# An antibody Fv against a Bacillota rhodanese domain

The binder covered a surface on a rhodanese domain-containing protein from Bacillota, formed by a short helix, the strand following it and neighbouring helical side chains. Every structure and outcome here was computed rather than measured, so even plausible effects on binding remain predictions.

Target sequence: MNTISIYELKKISSPIIIDIRDNYSYSISHVKNAINIPYYNLLNNYSHYLNKNKRYYLYCEEGKQSLEISKRLNAFGYDTLSITGGFISFK

Starting antibody Fv: VH: EVQLVESGGSVVQPGRALRLSCAASGITLSSYVMYWVRQAPGKGLEWLGYIFPDSGKAYYADSVKGRFTISRDNSKNTLYLQMNSLRIEDTAVYYCAKESFNPYLKAIYMDVWGQGTTVTVSS VL: QSVLTQPRSVSGSPGQSVTISCTGTSSDPEIDFSFSWYQQHPGKAPKFMIYDVRRRPSGVPDRFSGSKSGNTASLIISGLQAEDEADYYCSSVNEGRLRVFGGGTQLTVL

Computed backbone of the complex, before any changes:
Amino acid sequence: MNTISIYELKKISSPIIIDIRDNYSYSISHVKNAINIPYYNLLNNYSHYLNKNKRYYLYCEEGKQSLEISKRLNAFGYDTLSITGGFISFK
Amino acid sequence: EVQLVESGGSVVQPGRALRLSCAASGITLSSYVMYWVRQAPGKGLEWLGYIFPDSGKAYYADSVKGRFTISRDNSKNTLYLQMNSLRIEDTAVYYCAKESFNPYLKAIYMDVWGQGTTVTVSS
Amino acid sequence: QSVLTQPRSVSGSPGQSVTISCTGTSSDPEIDFSFSWYQQHPGKAPKFMIYDVRRRPSGVPDRFSGSKSGNTASLIISGLQAEDEADYYCSSVNEGRLRVFGGGTQLTVL
Repeated sequence: MNTISIYELKKISSPIIIDIRDNYSYSISHVKNAINIPYYNLLNNYSHYLNKNKRYYLYCEEGKQSLEISKRLNAFGYDTLSITGGFISFK
Repeated sequence: EVQLVESGGSVVQPGRALRLSCAASGITLSSYVMYWVRQAPGKGLEWLGYIFPDSGKAYYADSVKGRFTISRDNSKNTLYLQMNSLRIEDTAVYYCAKESFNPYLKAIYMDVWGQGTTVTVSS
Repeated sequence: QSVLTQPRSVSGSPGQSVTISCTGTSSDPEIDFSFSWYQQHPGKAPKFMIYDVRRRPSGVPDRFSGSKSGNTASLIISGLQAEDEADYYCSSVNEGRLRVFGGGTQLTVL
């Protein structure tokens, strides 16, 4: 519904991936090519960052916060999916 | 000028405990991630663990988890490494190091190191 | 658990260039890891040299540079000088997101 598994994500050509963790966590390591938009920046300014004509794949550390914000953004007409299990699941 | 000075290294027998100190000047320790790193004679650098600012939560390498504890005393601006159940393989020079984080460059590295303090575990 | 692999030693003559490689974990090619490099002279503490790719602090000569391709980082030292003779360590994070060091590379200037 609002989620995608990593297995399914790997089948998508050139996915737009957003890391919603803080700058520090992103700087340590992140999913290759992910764009860092911390949770509160995205929540407060999503129309600045997102286009309703594009699909975005969001992750946080464990998947809970990204699911919450994905549901909110989709209620506003955006097209987003939360990556199940978050960054930890990419290990 | 930021300086870190380790102290408390000595010669001890296996099974004993020892506490190392890392006194900081030029910074407020509680504002930075701080690391302990050791180097056995003729060997490379080994990360031991770190302590987060604000929360003071610490994380450890598997080789020392359960035996070593990292703490700090903010009033003395001093970082500590409590080493229990010391083993011969813990013989090393012990360094403390300060993390530097630049959120604009998204860069994290250990920019300031102490001179080291030597621990020798010998029967 | 994954480790950082460095050559045990490299050598070069004054004025030449040398490259020291650091190969990180291959267990997750989908993760972008940061790398940093440290120089250590005998009996001295390590000194930070390079963060990631081409980020040198003030006071480190511009003949020190870095590169990264895949999970391999490289430290490149051009115009080799006698004082560059030291041990060099790379650092990154492992699969458990714990900071790790490579085994170190001894650079000899002949």

HC and LC mark the binder's heavy and light chains, numbered sequentially along each sequence rather than by an antibody scheme. In the starting model, HC residues gathered around target Tyr24, while LC CDR1 ran along target Ser29 to Lys32.

## The CDR3 loops and their neighbours

The LC p.Arg97Asp variant was predicted to bind less avidly than the starting design. In CDR3, LC Arg97 had formed a salt bridge with target Glu61 and lain against target Phe87. Aspartate shortened the side chain and reversed its charge, plausibly turning attraction into repulsion, although the variant could not be placed reliably on the target.

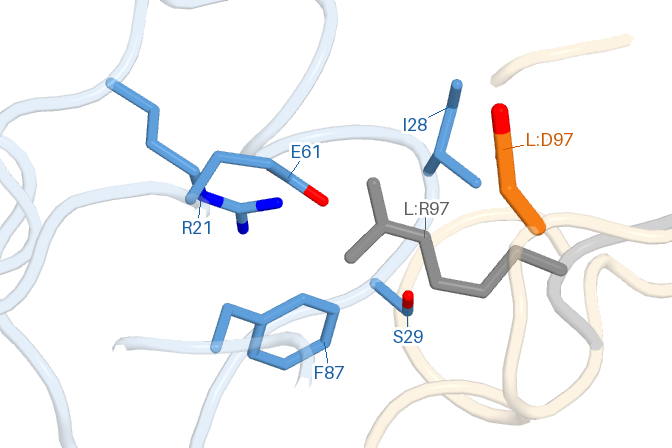
LC p.Arg97Asp is overlaid on the earlier pose near target Glu61 and Phe87, with the old side chain gray, the new one orange and target residues blue. Throughout, dashed lines are the polar contacts of just the one model drawn; the text follows the consensus of the predictions, so the two can differ.

With HC p.Phe52Gln, HC p.Lys106Ser, LC p.Ile31Leu and LC p.Arg97Met together, modelled binding underperformed the starting design. HC Phe52 had touched target Tyr24, HC Lys106 had met target Tyr26 and Ser27, and LC Ile31 had nestled against target His30, Val31, Phe87 and Phe90. Methionine also removed the charge facing target Glu61. No dependable pose emerged, and no single replacement could be blamed.

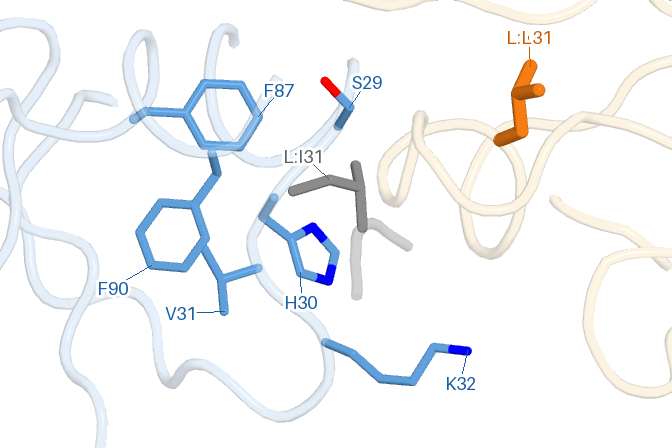
LC p.Ile31Leu is overlaid on the earlier pose among target His30, Val31, Phe87 and Phe90.

For HC p.Phe52Arg, HC p.Glu99Asp, HC p.Lys106Ile and LC p.Glu30Asp combined, the predicted effect on binding was unfavorable. HC Glu99 had hydrogen-bonded to target Tyr24, and LC Glu30 had formed a salt bridge with target Lys10. Aspartate keeps the charge with less reach, which may have strained these contacts, but the pose was uncertain and the other replacements could equally have mattered.

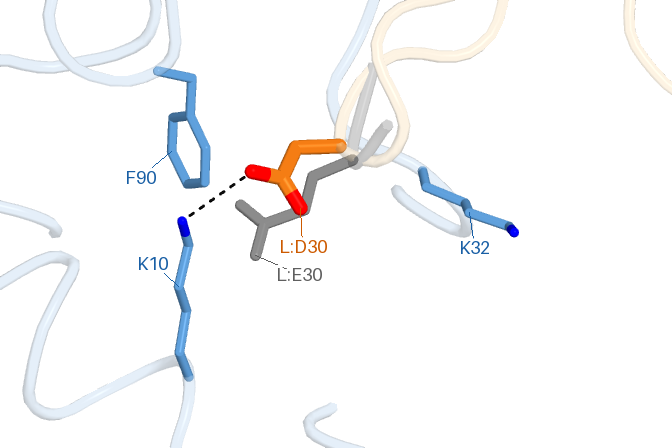
LC p.Glu30Asp is shown with target Lys10, Lys32 and Phe90.

The HC p.Ile108Val variant was expected to bind less avidly than the starting design. This CDR3 isoleucine had rested against target Tyr24, Ser27 and Ile28. Valine is a carbon smaller and may have filled the space less well in this setting, though no trustworthy pose was available to show it.

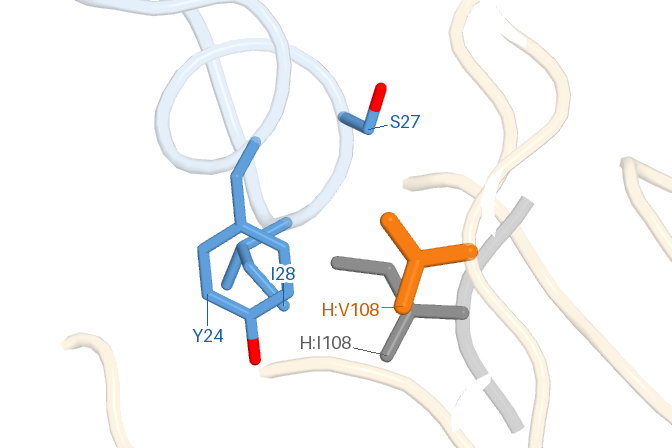
HC p.Ile108Val is shown with target Tyr24, Ser27 and Ile28.

Predicted binding of the variant carrying HC p.Lys106Leu, LC p.Glu30Leu, LC p.Ile31Tyr and LC p.Phe33Trp fell below that of the starting design, which remained the best so far. Leucine at LC 30 gave up the charge paired with target Lys10, while larger rings arrived where LC Ile31 had met target Phe87 and Phe90 and LC Phe33 had met target Ser29. Crowding was possible, but the placement was too uncertain to tell.

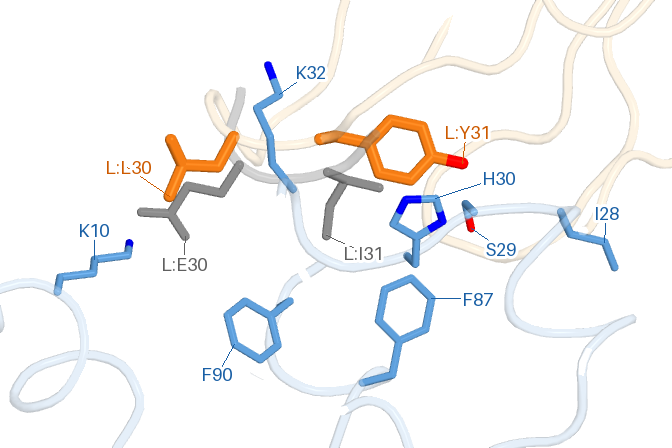
LC p.Ile31Tyr and p.Glu30Leu are overlaid on the earlier pose near target Lys10, His30, Phe87 and Phe90.

## The surfaces around target Lys10 and Tyr24

Combining HC p.Ile108Val, LC p.Pro29Asp, LC p.Glu30Trp and LC p.Arg97Asp had a strongly favorable predicted effect, and this became the best design so far. LC Trp30 gave up glutamate's salt bridge but spread across target Leu9, Lys10, Val31 and Phe90, keeping the backbone hydrogen bond with target Lys32. A broad indole ring suits such a patch of nonpolar side chains and lysine methylenes. LC Asp29 made a backbone hydrogen bond to target Lys32, which proline had only grazed.

LC Asp97 paired with target Lys91, although it sat near the like charge of target Glu61. HC Val108 kept target Tyr24 and Ile28 but lost Ser27, and LC Ile31 lost target Val31. Since the replacements at HC 108 and LC 97 had each fared worse alone, the CDR1 pair probably drove the gain or changed their context, but neither member was tested separately.

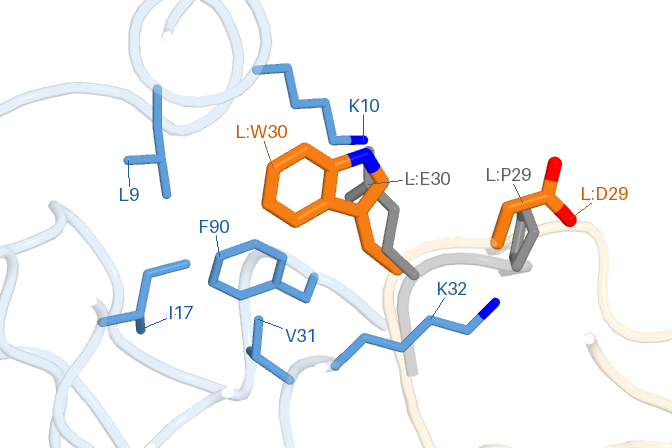
LC p.Glu30Trp and p.Pro29Asp are shown with target Leu9, Lys10, Val31, Lys32 and Phe90.

The HC p.Val33Asn variant was predicted to bind more avidly than the best design so far and was carried forward. In HC CDR1, valine had scarcely reached target Tyr24, whereas asparagine hydrogen-bonded to it. A small amide plausibly suited the polar side of that tyrosine. A salt bridge also appeared between LC Asp28 and target Lys10, so the benefit may not have been entirely local.

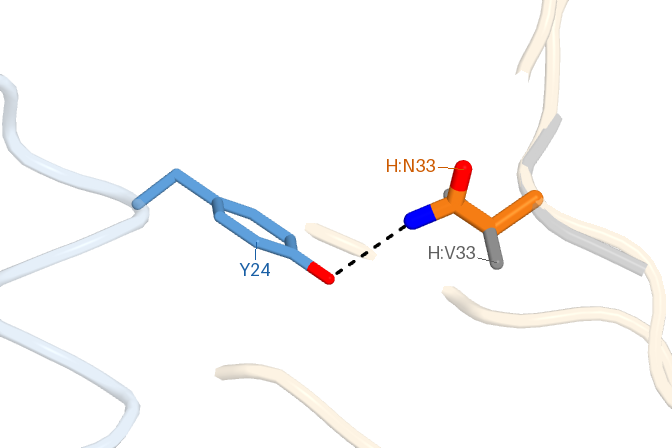
HC p.Val33Asn is shown with target Tyr24.

## LC CDR1 and target Ser27 to Ser29

Modelled binding of LC p.Ser34Pro underperformed the best design so far. Serine had hydrogen-bonded to the backbone of target Ser27 and paired backbone to backbone with target Ile28. Proline, which has neither a hydroxyl nor a backbone NH, merely leaned on that isoleucine. LC Asp97 gained contacts with target Ile28 and Ser29, and the LC Asp28 salt bridge disappeared. The new contacts apparently could not compensate for the lost bonds.

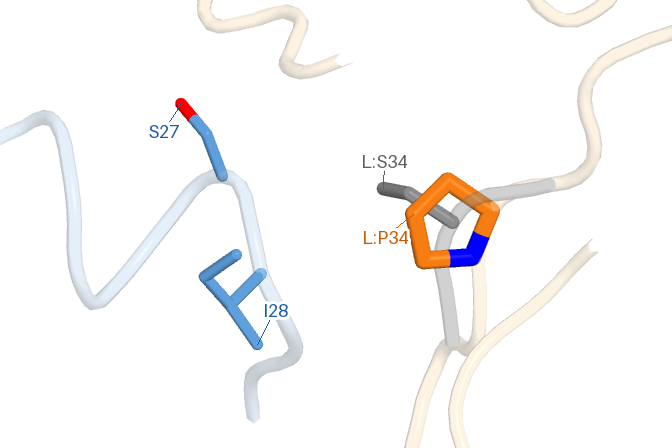
LC p.Ser34Pro is shown with target Ser27 and Ile28.

For LC p.Phe33Tyr, the computed effect on binding was favorable, and the variant became the best design so far. Both rings lay against target Ser29. The added hydroxyl might suit a partly exposed site, but the contacts did not explain the gain.

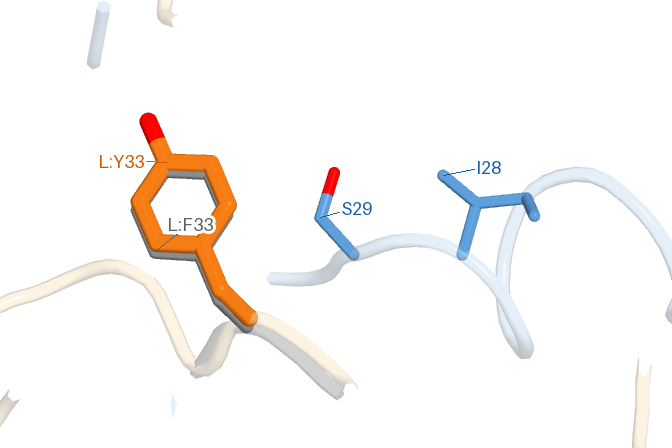
LC p.Phe33Tyr is shown with target Ile28 and Ser29.

A variant with LC p.Ile31Thr, p.Ser34Gly, p.Asp97Leu and p.Arg99Val was expected to bind far less avidly than the best design so far. LC Ile31 had by then rested on target Phe87, Phe90 and Lys91, a setting that threonine would fill less well. Glycine removed the hydroxyl at LC 34, and leucine removed the charge paired with target Lys91. LC Arg99 had only brushed target Tyr24 and Ile28. Without a credible pose, these changes could not be weighed separately.

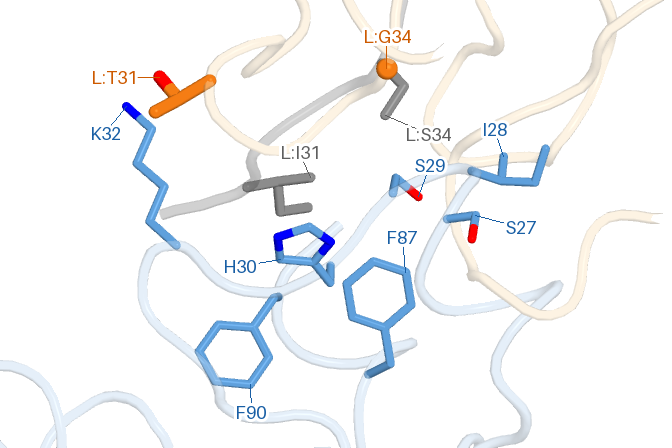
LC p.Ile31Thr and p.Ser34Gly are overlaid on the earlier pose near target Ser27, Ile28, Phe87 and Phe90.

With LC p.Asp28Tyr, p.Asp29Glu, p.Ile31Thr and p.Val93Tyr, predicted binding fell far short of the best design so far. LC Asp28 had been only marginally in contact, with target Phe90, while LC Asp29 had bonded to target Lys32 and LC Val93 had sat against target Ile28. Tyrosine at LC 93 may have been too bulky, though the pose was unresolved. Threonine at LC 31 was shared with the previous variant, making it a suspect without isolating it.

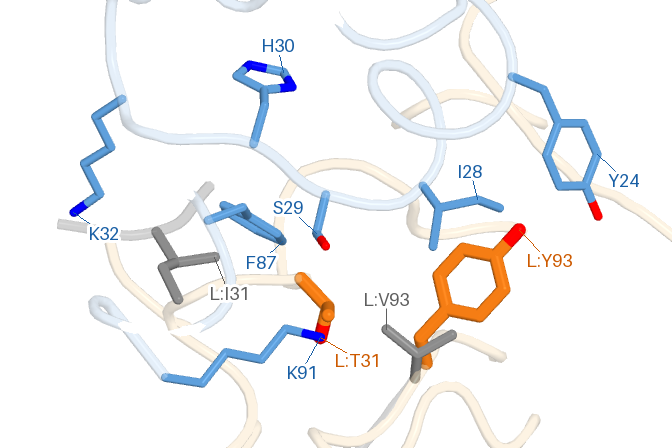
LC p.Ile31Thr and p.Val93Tyr are overlaid on the earlier pose near target Tyr24, Ile28, Phe87 and Lys91.

Made on the design now carrying LC Tyr33, LC p.Ser34Pro had a strongly unfavorable predicted effect. Proline again traded hydrogen bonding to target Ser27 and Ile28 for simple contact with Ile28. HC Val108 regained target Ser27, but the framework residue LC Tyr51 lost its hydrogen bond to that serine's backbone. The repeated result suggested that this stretch of target backbone needed polar partners.

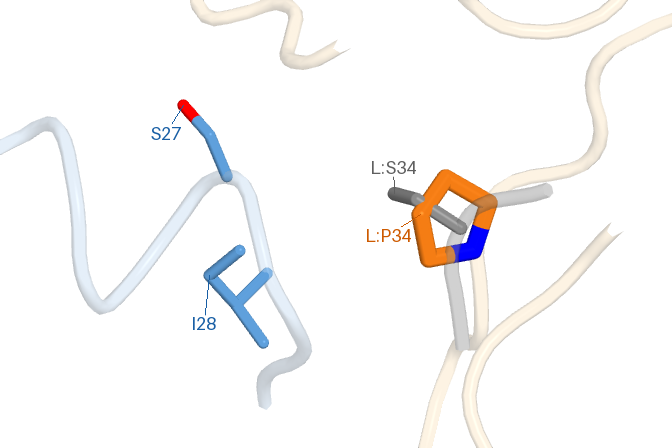
LC p.Ser34Pro is shown beside target Ser27 and Ile28.

The LC p.Tyr33Thr variant was predicted to bind less avidly than the best design so far. Threonine still touched target Ser29 and still offered a hydroxyl, so neither feature seemed sufficient. Together with the phenylalanine result, this suggested a role for the ring, perhaps in covering surface or supporting the loop.

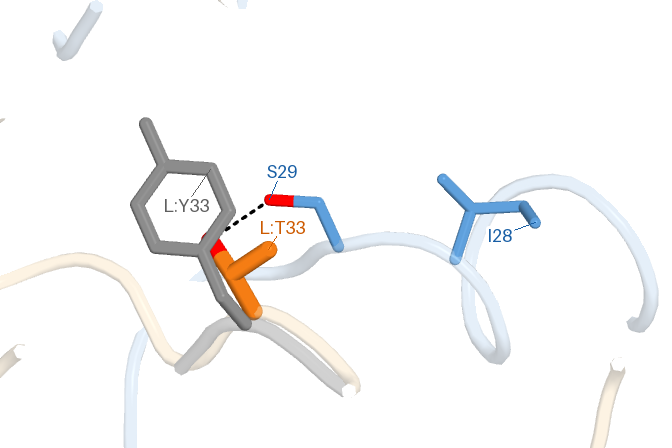
LC p.Tyr33Thr is shown with target Ile28 and Ser29.

## HC CDR2 and the target His30 strand

Modelled binding of HC p.Phe52Lys paralleled the best design so far, and the replacement was not kept. Although HC Phe52 had touched target Tyr24 at the start, neither it nor lysine made a persistent contact here, which probably explained the tolerance.

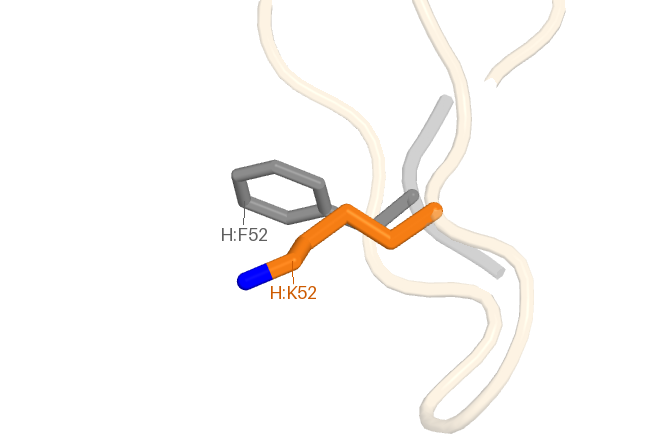
HC p.Phe52Lys is shown with no target residue close enough to be drawn.

For LC p.Asp32Asn, the predicted effect on binding was strongly unfavorable. Asparagine kept the packing and backbone pairing with target His30 and even added a hydrogen bond to it. However, contact with target Lys32 vanished, the pose shifted, and LC Tyr51 lost its bond to target Ser27. Aspartate's negative charge may have helped position the loop beside that lysine, although no salt bridge had been seen.

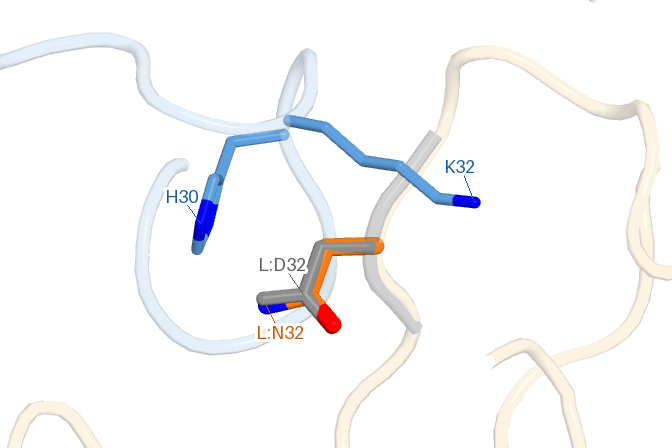
LC p.Asp32Asn is shown with target His30 and Lys32.

## The whole interface

The best design overall carried HC p.Val33Asn and p.Ile108Val with LC p.Pro29Asp, p.Glu30Trp, p.Phe33Tyr and p.Arg97Asp. It was predicted to bind far better than the starting design, and its interface was modelled with confidence.

Final sequence: VH: EVQLVESGGSVVQPGRALRLSCAASGITLSSYNMYWVRQAPGKGLEWLGYIFPDSGKAYYADSVKGRFTISRDNSKNTLYLQMNSLRIEDTAVYYCAKESFNPYLKAVYMDVWGQGTTVTVSS VL: QSVLTQPRSVSGSPGQSVTISCTGTSSDDWIDYSFSWYQQHPGKAPKFMIYDVRRRPSGVPDRFSGSKSGNTASLIISGLQAEDEADYYCSSVNEGDLRVFGGGTQLTVL

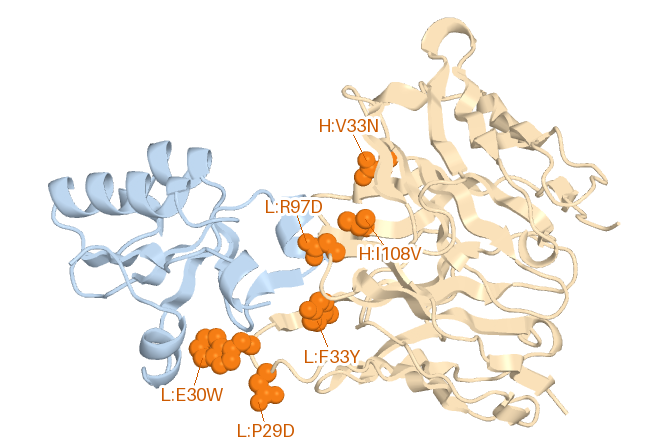
The final complex shows the target in pale blue, the binder in pale orange and side chains differing from the start as orange spheres.

The predictions favored an LC CDR1 that paired with the target backbone from Ser27 to Lys32, with aspartate at LC 32, tyrosine at LC 33 and serine at LC 34, supported by LC Tyr51. The best models also placed tryptophan at LC 30 over target Leu9, Val31 and Phe90, and isoleucine at LC 31 against target Phe87 and Phe90. Around target Tyr24, they favored hydrogen-bonding partners at HC 33 and 99, with nonpolar contact from HC 101 and 108.

Aspartates at LC 29 and 97 and valine at HC 108 were supported only in combination with LC Trp30, while HC 52 tolerated lysine. The predictions argued against proline at LC 34, threonine in place of the ring at LC 33, neutralizing LC 32 to asparagine and, less certainly, threonine at LC 31.